Interviewer: The target is a ricin B lectin domain-containing protein from Enterobacterales: MTMKKYILAVFSLLFISHQSYAEPAVTDSFTFKGHKITLTQNQQKCQLEVSSSDQKKLHPLALTAPCYFLRNGDSDPQSYRYPDVNVEAAFIVLGNPVSADEREIWNLSSDIQCGTQGQGLLFDGVRFSVSQKTLNRILICKDKGSDEKNYRFLCN

The starting minibinder is: SDEDTYLNFNVGPFHITIEMGKIFPSDNGKPIPADDEEIKEFLKENYTLRQVEYIYDEVKESFSPGSDAELILAEVIEEMRKAQ

Predicted starting complex, target first:
């Protein structure tokens, strides 16, 4: 056993310990039917947290931060109900921010958040799930609402 | 595939969605019934040439060649370029 082996291991451990992780940041939240629904992000990844009085469930999203719930001028996110497919409430999470070129083409002010992808948060009357489908190649801005067809599409 | 592809451009006062290779204009979530000529006028009234070109490129990336949306957008682009 040589001193060189211990020195290399110590240096590797010091580099690992020097890397600290940022705490997940809450970017949006609302309450629905006794559940607190919270969007968090860590680096570029978005995650939904659904919690009640004694339980917490995490749902990874296929979206890139920053993420936020789509609203249409109200304090609560826009939602639709589709009983024929057992959806009591469908919400949209937007992510994958527009590029600088897209901001210029669409004359978007610097303070408006707009996303190019969306994913559904679905409530069946008992539990929440995230949609398997995503909206891709969209351009939808926060607080501007969306066509009901976007919500329906995500309920498959 | 074309039946699973859905585009949405929800910026500004009016929106369009593109589904099954067809353009559907809407006003704040309410569909506007429109024939092809009315869709062309809607696009020319509500979008700049550069914005229509952006939508056209997205349609070409998303649907099979020769979709109704592609043909309408190409025609609108040609008309808007001639008007400049």
């Amino acid at each position: 056993m040589t001193m060189k082996k211990y020195i290399l291991a110590v240096f590797s451990l010091l580099f690992i310990s020097h890397q600290s992780y940022a705490e997940p940041a809450v970017t949006d939240s609302f309450t629905f039917k006794g559940h607190k629904i919270t969007l968090t992000q860590n680096q570029q990844k978005c995650q939904l947290e659904v919690s009640s009085s004694d339980q917490k469930k995490l749902h990874p999203l296929a979206l890139t931060a920053p993420c936020y719930f789509l609203r249409n001028g109200d304090s609560d996110p826009q939602s639709y109900r589709y009983p024929d497919v057992n959806v009591e409430a469908a919400f949209i999470v937007l992510g994958n921010p527009v590029s600088a070129d897209e901001r210029e083409i669409w004359n978007l002010s610097s303070d408006i958040q707009c996303g190019t992808q969306g994913q559904g948060l679905l409530f069946d009357g008992v539990r929440f799930s995230v949609s398997q489908k995503t909206l891709n190649r969209i351009l939808i801005c926060k607080d501007k609402g969306s066509d009901e067809k976007n919500y329906r599409f995500l309920c498959n | 595939s074309d039946e699973d592809t859905y585009l949405n451009f929800n910026v500004g006062p009016f929106h369009i969605t593109i589904e099954m290779g067809k353009i559907f204009p809407s006003d704040n979530g309410k569909p506007i019934p429109a024939d092809d000529e009315e869709i062309k006028e809607f696009l020319k009234e509500n979008y700049t040439l550069r914005q229509v070109e952006y939508i056209y490129d997205e349609v070409k990336e998303s649907f099979s060649p020769g979709s109704d949306a592609e043909l309408i957008l190409a025609e609108v682009i040609e008309e808007m370029r001639k008007a400049q």

Designer: Every structure and binding outcome here is computed, not measured.

Interviewer: Binder Phe9 rests on target Trp106, while binder Tyr54 touches target Ile105 and Trp106 and hydrogen-bonds to Glu102. What's the verdict on F9L+Y54H?

Designer: Unfavorable: weaker predicted binding. His54 keeps those contacts, and Leu9 even adds target Leu139. Perhaps the smaller side chains cover the tryptophan less well.

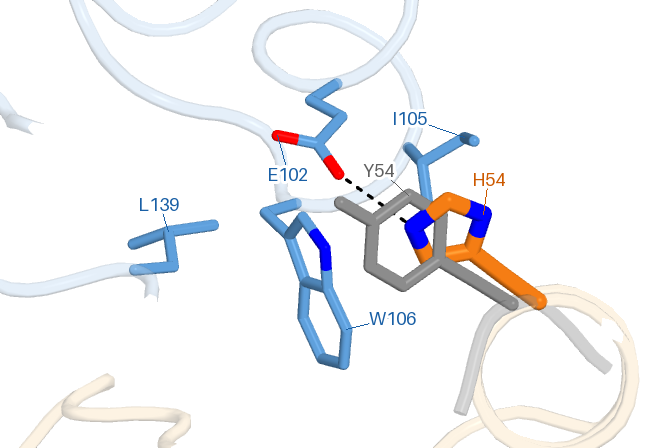
Y54H beside target Glu102, Ile105 and Trp106, with the old side chain gray, the new orange and target residues blue. Here and below, any dashes link polar atoms that lie close in one sampled model; the description keeps to bonds found in a majority of the models.

Interviewer: Y54I+E58Q changes that tyrosine and binder Glu58, which salt-bridges target Arg137. A help, a hindrance or neither?

Designer: A major hindrance, as modelled. Ile54 reaches only target Ile105, and neutral Gln58 just grazes Arg137. Losing both ring packing and charge pairing probably explains it.

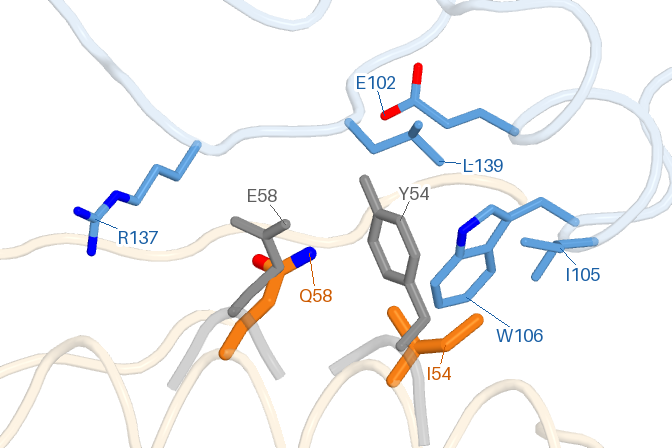
Y54I+E58Q with target Glu102, Ile105, Trp106 and Arg137.

Interviewer: Binder Thr17 grazes target Lys149, which binder Glu19 salt-bridges. Binder Gln51 lies against target Ile105 and Trp106, hydrogen-bonding to the former's backbone. Is T17R+E19D+Q51F harmful or helpful?

Designer: Very harmful, by prediction. No reliable bound arrangement emerges, so contacts can't tell us which mutation is responsible.

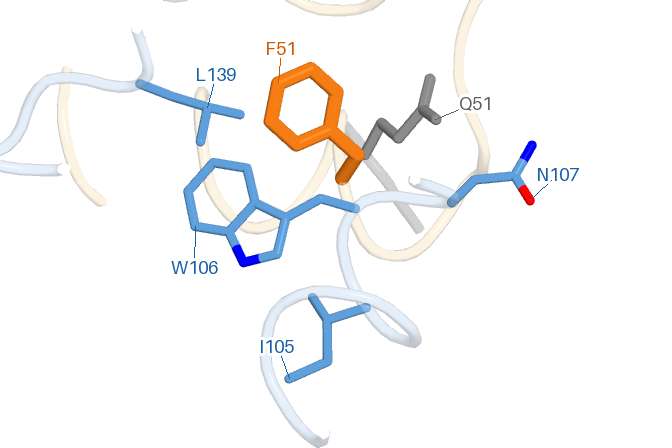
Q51F near target Ile105, Trp106 and Asn107.

Interviewer: Binder Arg50 salt-bridges target Glu104 and touches Ile105. Is F9M+T17Q+R50F tolerated without loss of affinity?

Designer: No, predicted affinity drops sharply. The binder's placement becomes uncertain, leaving the cause open.

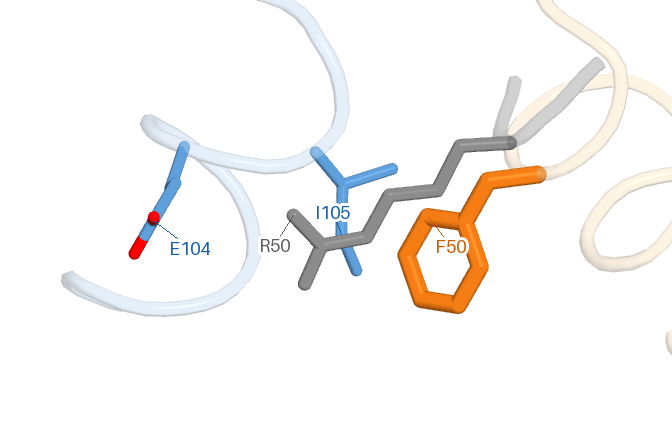
R50F beside target Glu104 and Ile105.

Interviewer: Binder Tyr47 also leans on target Trp106. Should I prioritize Y47V+R50I+Y54V?

Designer: No, expected binding falls steeply. Val47 has no stable contact, Ile50 only brushes target Ile105, and Val54 loses target Glu102. These short branched side chains probably can't match the original reach.

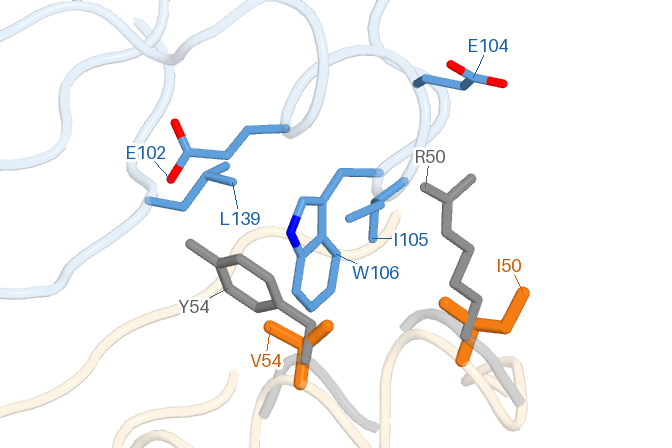
R50I+Y54V with target Glu102, Glu104, Ile105 and Trp106.

Interviewer: F9P+Q51F replaces two of target Trp106's partners. Any binding penalty?

Designer: Yes, a heavy predicted penalty, with no dependable complex. Proline lacks a backbone NH and may distort the binder's first strand, but Q51F could also be responsible.

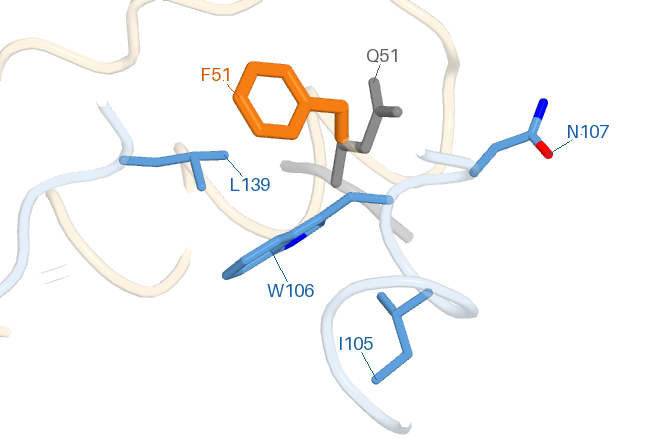
Q51F with target Ile105, Trp106 and Leu139.

Interviewer: Binder Tyr6 touches target Leu135, Lys149, Asn150 and Phe153, and binder Leu7 meets target Arg137. What's the verdict on Y6I+L7R+R50V?

Designer: Favorable: much stronger predicted binding, making this the working design. Ile6 keeps all those partners except Leu135, and Val50 retains only target Ile105. Arg7 hydrogen-bonds to target Asn136's backbone despite Arg137's like charge, and binder Asp4 gains a salt bridge to target Lys133. The binder's N-terminal stretch may sit better, though no single mutation can claim the gain.

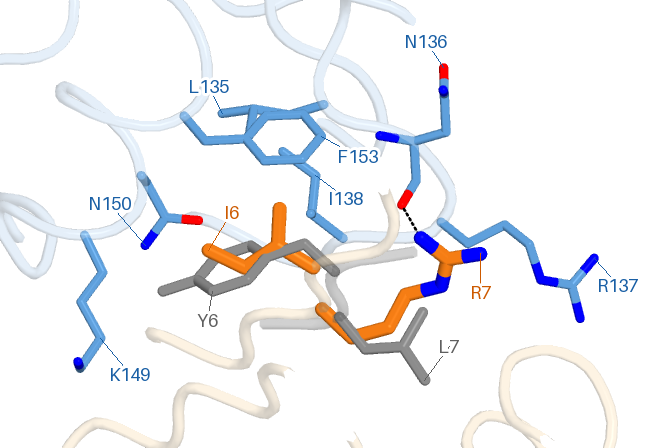
Y6I+L7R with target Asn136, Arg137, Lys149 and Phe153.

Interviewer: Binder Asn8 touches target Ile138, Ile140 and Asn150, pairing backbones with Leu139. Is N8A+V50R, which also restores the arginine, a help, a hindrance or neither?

Designer: A help, as computed, and it becomes the working design. Ala8 keeps the backbone pairing and target Ile140. Arg50 touches target Ile105 without regaining its salt bridge. A methyl group may let the paired strands settle more comfortably, but its effect isn't isolated.

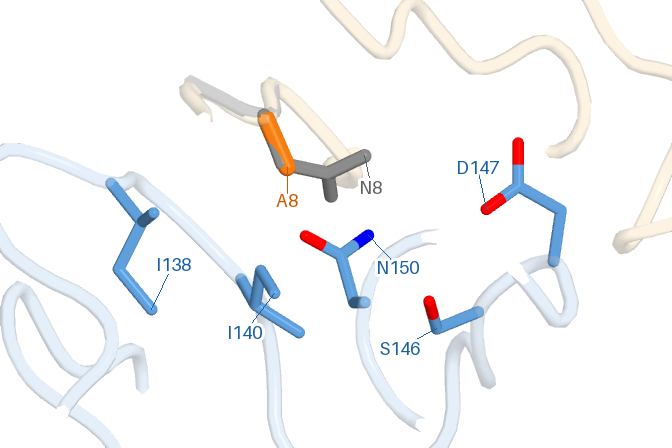
N8A among target Ile138, Ile140 and Asn150.

Interviewer: Binder Asn10 hydrogen-bonds to the backbones of target Leu139, Cys141 and Gly145. Is F9L+N10I+Q51W harmful or helpful?

Designer: Predicted to be very harmful, with no trustworthy placement. Isoleucine's side chain can't hydrogen-bond, and Trp51 might crowd the target helix, though both explanations are conjecture.

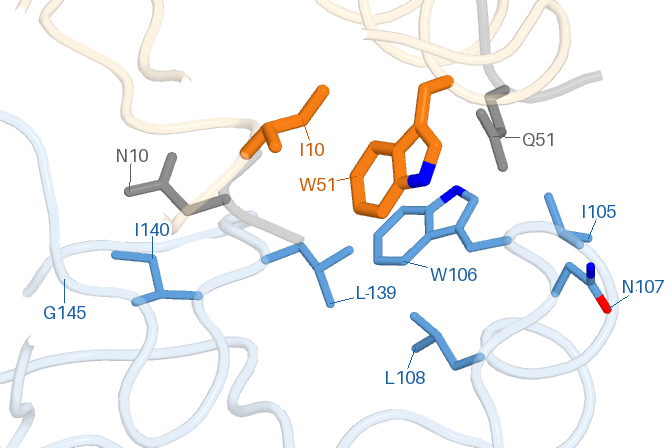
N10I+Q51W with target Ile105, Trp106, Leu139 and Gly145.

Interviewer: D4A+Q51V replaces the side chains bonded to target Lys133 and Ile105. Is it tolerated?

Designer: Yes, with predicted affinity about unchanged, so the working design stays. Both polar links go, but Val51 still rests against target Ile105 and Trp106, and binder Val11 gains target Leu108. Nonpolar packing may compensate.

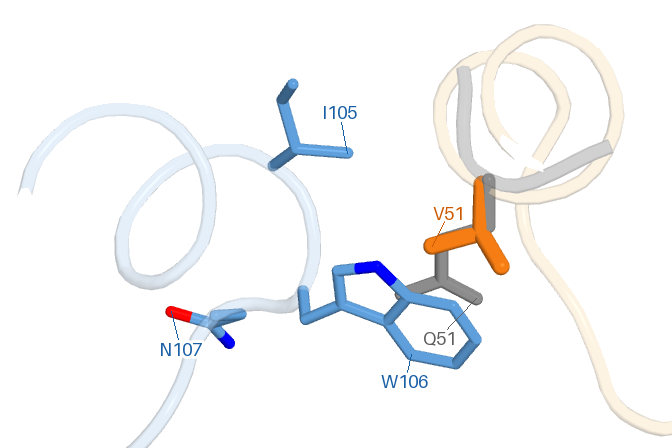
Q51V beside target Ile105 and Trp106.

Interviewer: Binder Ala8 sits against target Ile140, and binder His15 hydrogen-bonds to target Lys144's backbone. Should I prioritize A8W+H15E+Q51F?

Designer: No, modelled binding plunges, and the complex is too uncertain to read. Tryptophan may not fit beside the paired strands, although Q51F again confounds the comparison.

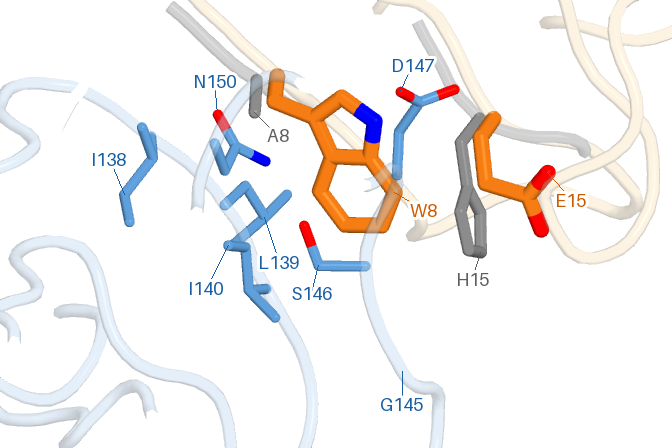
A8W+H15E near target Ile140, Gly145 and Asp147.

Interviewer: Binder Gly29, in a loop, skims target Ser146 and Asp147. Any penalty from A8S+G29K+R50Y?

Designer: Yes, a predicted penalty. Ser8 trades target Ile140 for Ile138 and a hydrogen bond to Asn150. Lys29 makes only glancing contacts, and Tyr50 keeps target Ile105. Binder His15 loses its hydrogen bond, which may contribute.

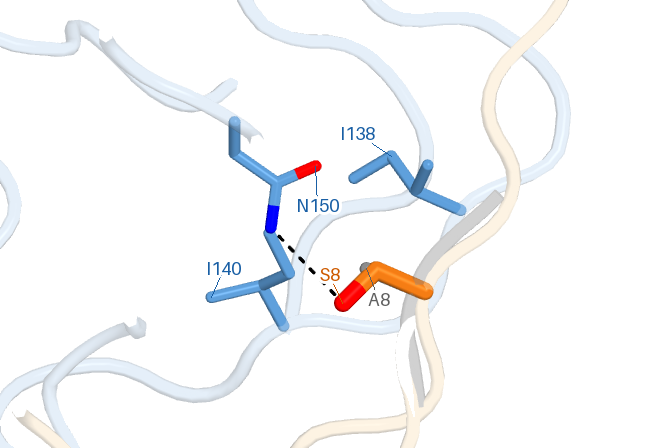
A8S among target Ile138, Ile140 and Asn150.

Interviewer: Binder Asn28 hydrogen-bonds to target Asn72. What's the verdict on F9Y+N28H+R50K?

Designer: Indifferent: no real predicted change, so it isn't carried forward. Tyr9 keeps target Trp106, His28 has a backbone hydrogen bond with Asn72, and Lys50 only brushes target Ile105. Tyrosine probably preserves phenylalanine's ring packing.

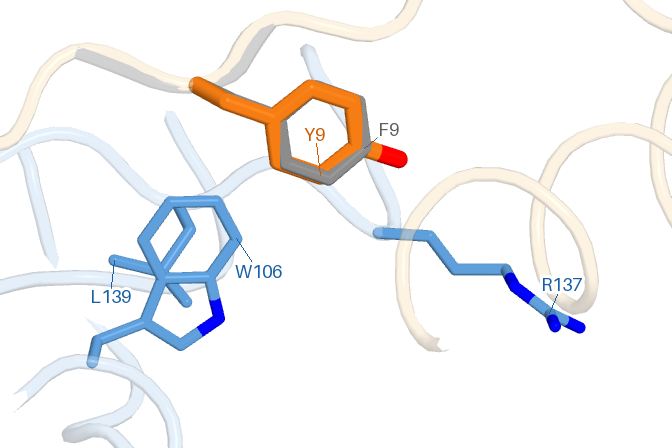
F9Y beside target Trp106, Arg137 and Leu139.

Interviewer: Binder Ile6 contacts target Lys149, Asn150 and Phe153. Does I6Y+F9V help, hinder or do neither?

Designer: It greatly hinders predicted binding. Tyr6 trades target Asn150 for Leu135, and the salt bridge to target Lys133 disappears. Val9 still touches target Trp106, but presumably covers less of it than a ring does.

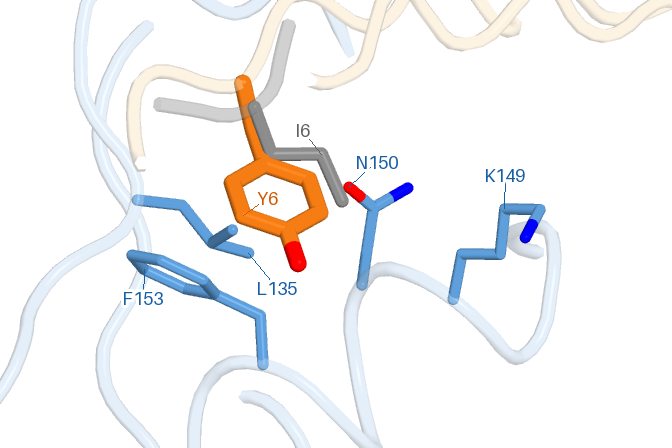
I6Y with target Leu135, Lys149, Asn150 and Phe153.

Interviewer: N10F+G29H changes the asparagine bonded to target Gly145 and the glycine near target Ser146. Harmful or helpful?

Designer: Harmful, the predictions say. His29 adds hydrogen bonds to target Asn72 and Lys144, but Phe10 loses those to target Cys141 and Gly145, and binder His15 releases Lys144. The loop's gains apparently can't repay reduced strand pairing.

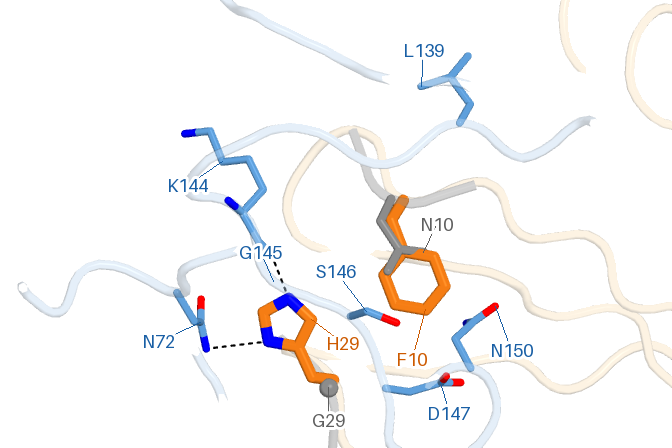
N10F+G29H with target Asn72, Leu139, Lys144 and Gly145.

Interviewer: A8K+F9W alters the residues on target Ile140 and Trp106. Is it tolerated?

Designer: No, much of the predicted affinity is lost. Lys8 salt-bridges target Asp147 and Trp9 adds target Leu139, yet binder Asn10 and Val11 both lose target Cys141. Added bulk may pry the strands apart.

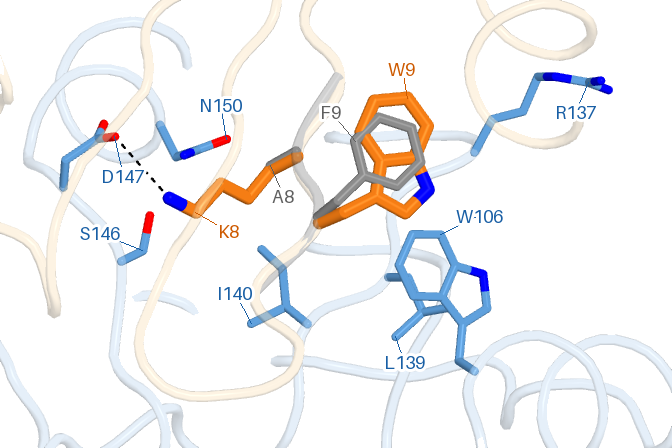
A8K+F9W with target Trp106, Leu139, Ile140 and Asp147.

Interviewer: Should I prioritize A8Q+H15K, at the contacts with target Ile140 and Lys144?

Designer: No, computed binding falls sharply. Gln8 hydrogen-bonds to target Ser146 and Asn150, and Lys15 keeps the Lys144 bond, but the same Cys141 contacts vanish. Again, a long side chain at binder position 8 seems to cost backbone pairing.

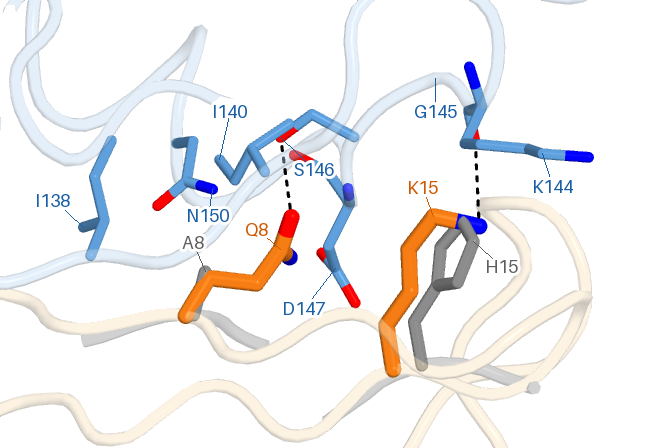
A8Q+H15K with target Ile140, Lys144, Ser146 and Asn150.

Interviewer: Which design ranks highest overall?

Designer: The working design, carrying Y6I+L7R+N8A with Arg50 restored. Its interface is confidently modelled, and it is predicted to bind far better than the start: SDEDTIRAFNVGPFHITIEMGKIFPSDNGKPIPADDEEIKEFLKENYTLRQVEYIYDEVKESFSPGSDAELILAEVIEEMRKAQ

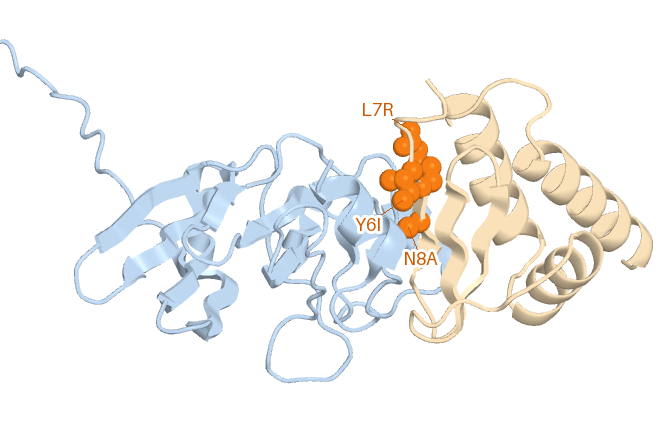
The final complex, with the target pale blue, the binder pale orange and the Y6I+L7R+N8A side chains as orange spheres.

Interviewer: What does this target want from a binder?

Designer: The predictions favor a binder strand paired with target Leu139 and Cys141, with small Ala8 and hydrogen-bonding Asn10, preceded by nonpolar Ile6 and by Arg7 reaching the target backbone. They also favor surrounding target Trp106 with the binder's phenylalanine or tyrosine at 9, tyrosines at 47 and 54, and glutamine or valine at 51, while binder Glu58 pairs with target Arg137. Salt bridges from binder positions 4 and 50 look dispensable.

They disfavor binders with anything larger than alanine at 8, nonaromatic residues or tryptophan at 9, hydrophobic replacements at 10, aromatics at 51 or smaller residues at 54. Because the mutations come in groups, each preference is an inference. Extra side-chain contacts seem a poor trade whenever they cost backbone pairing.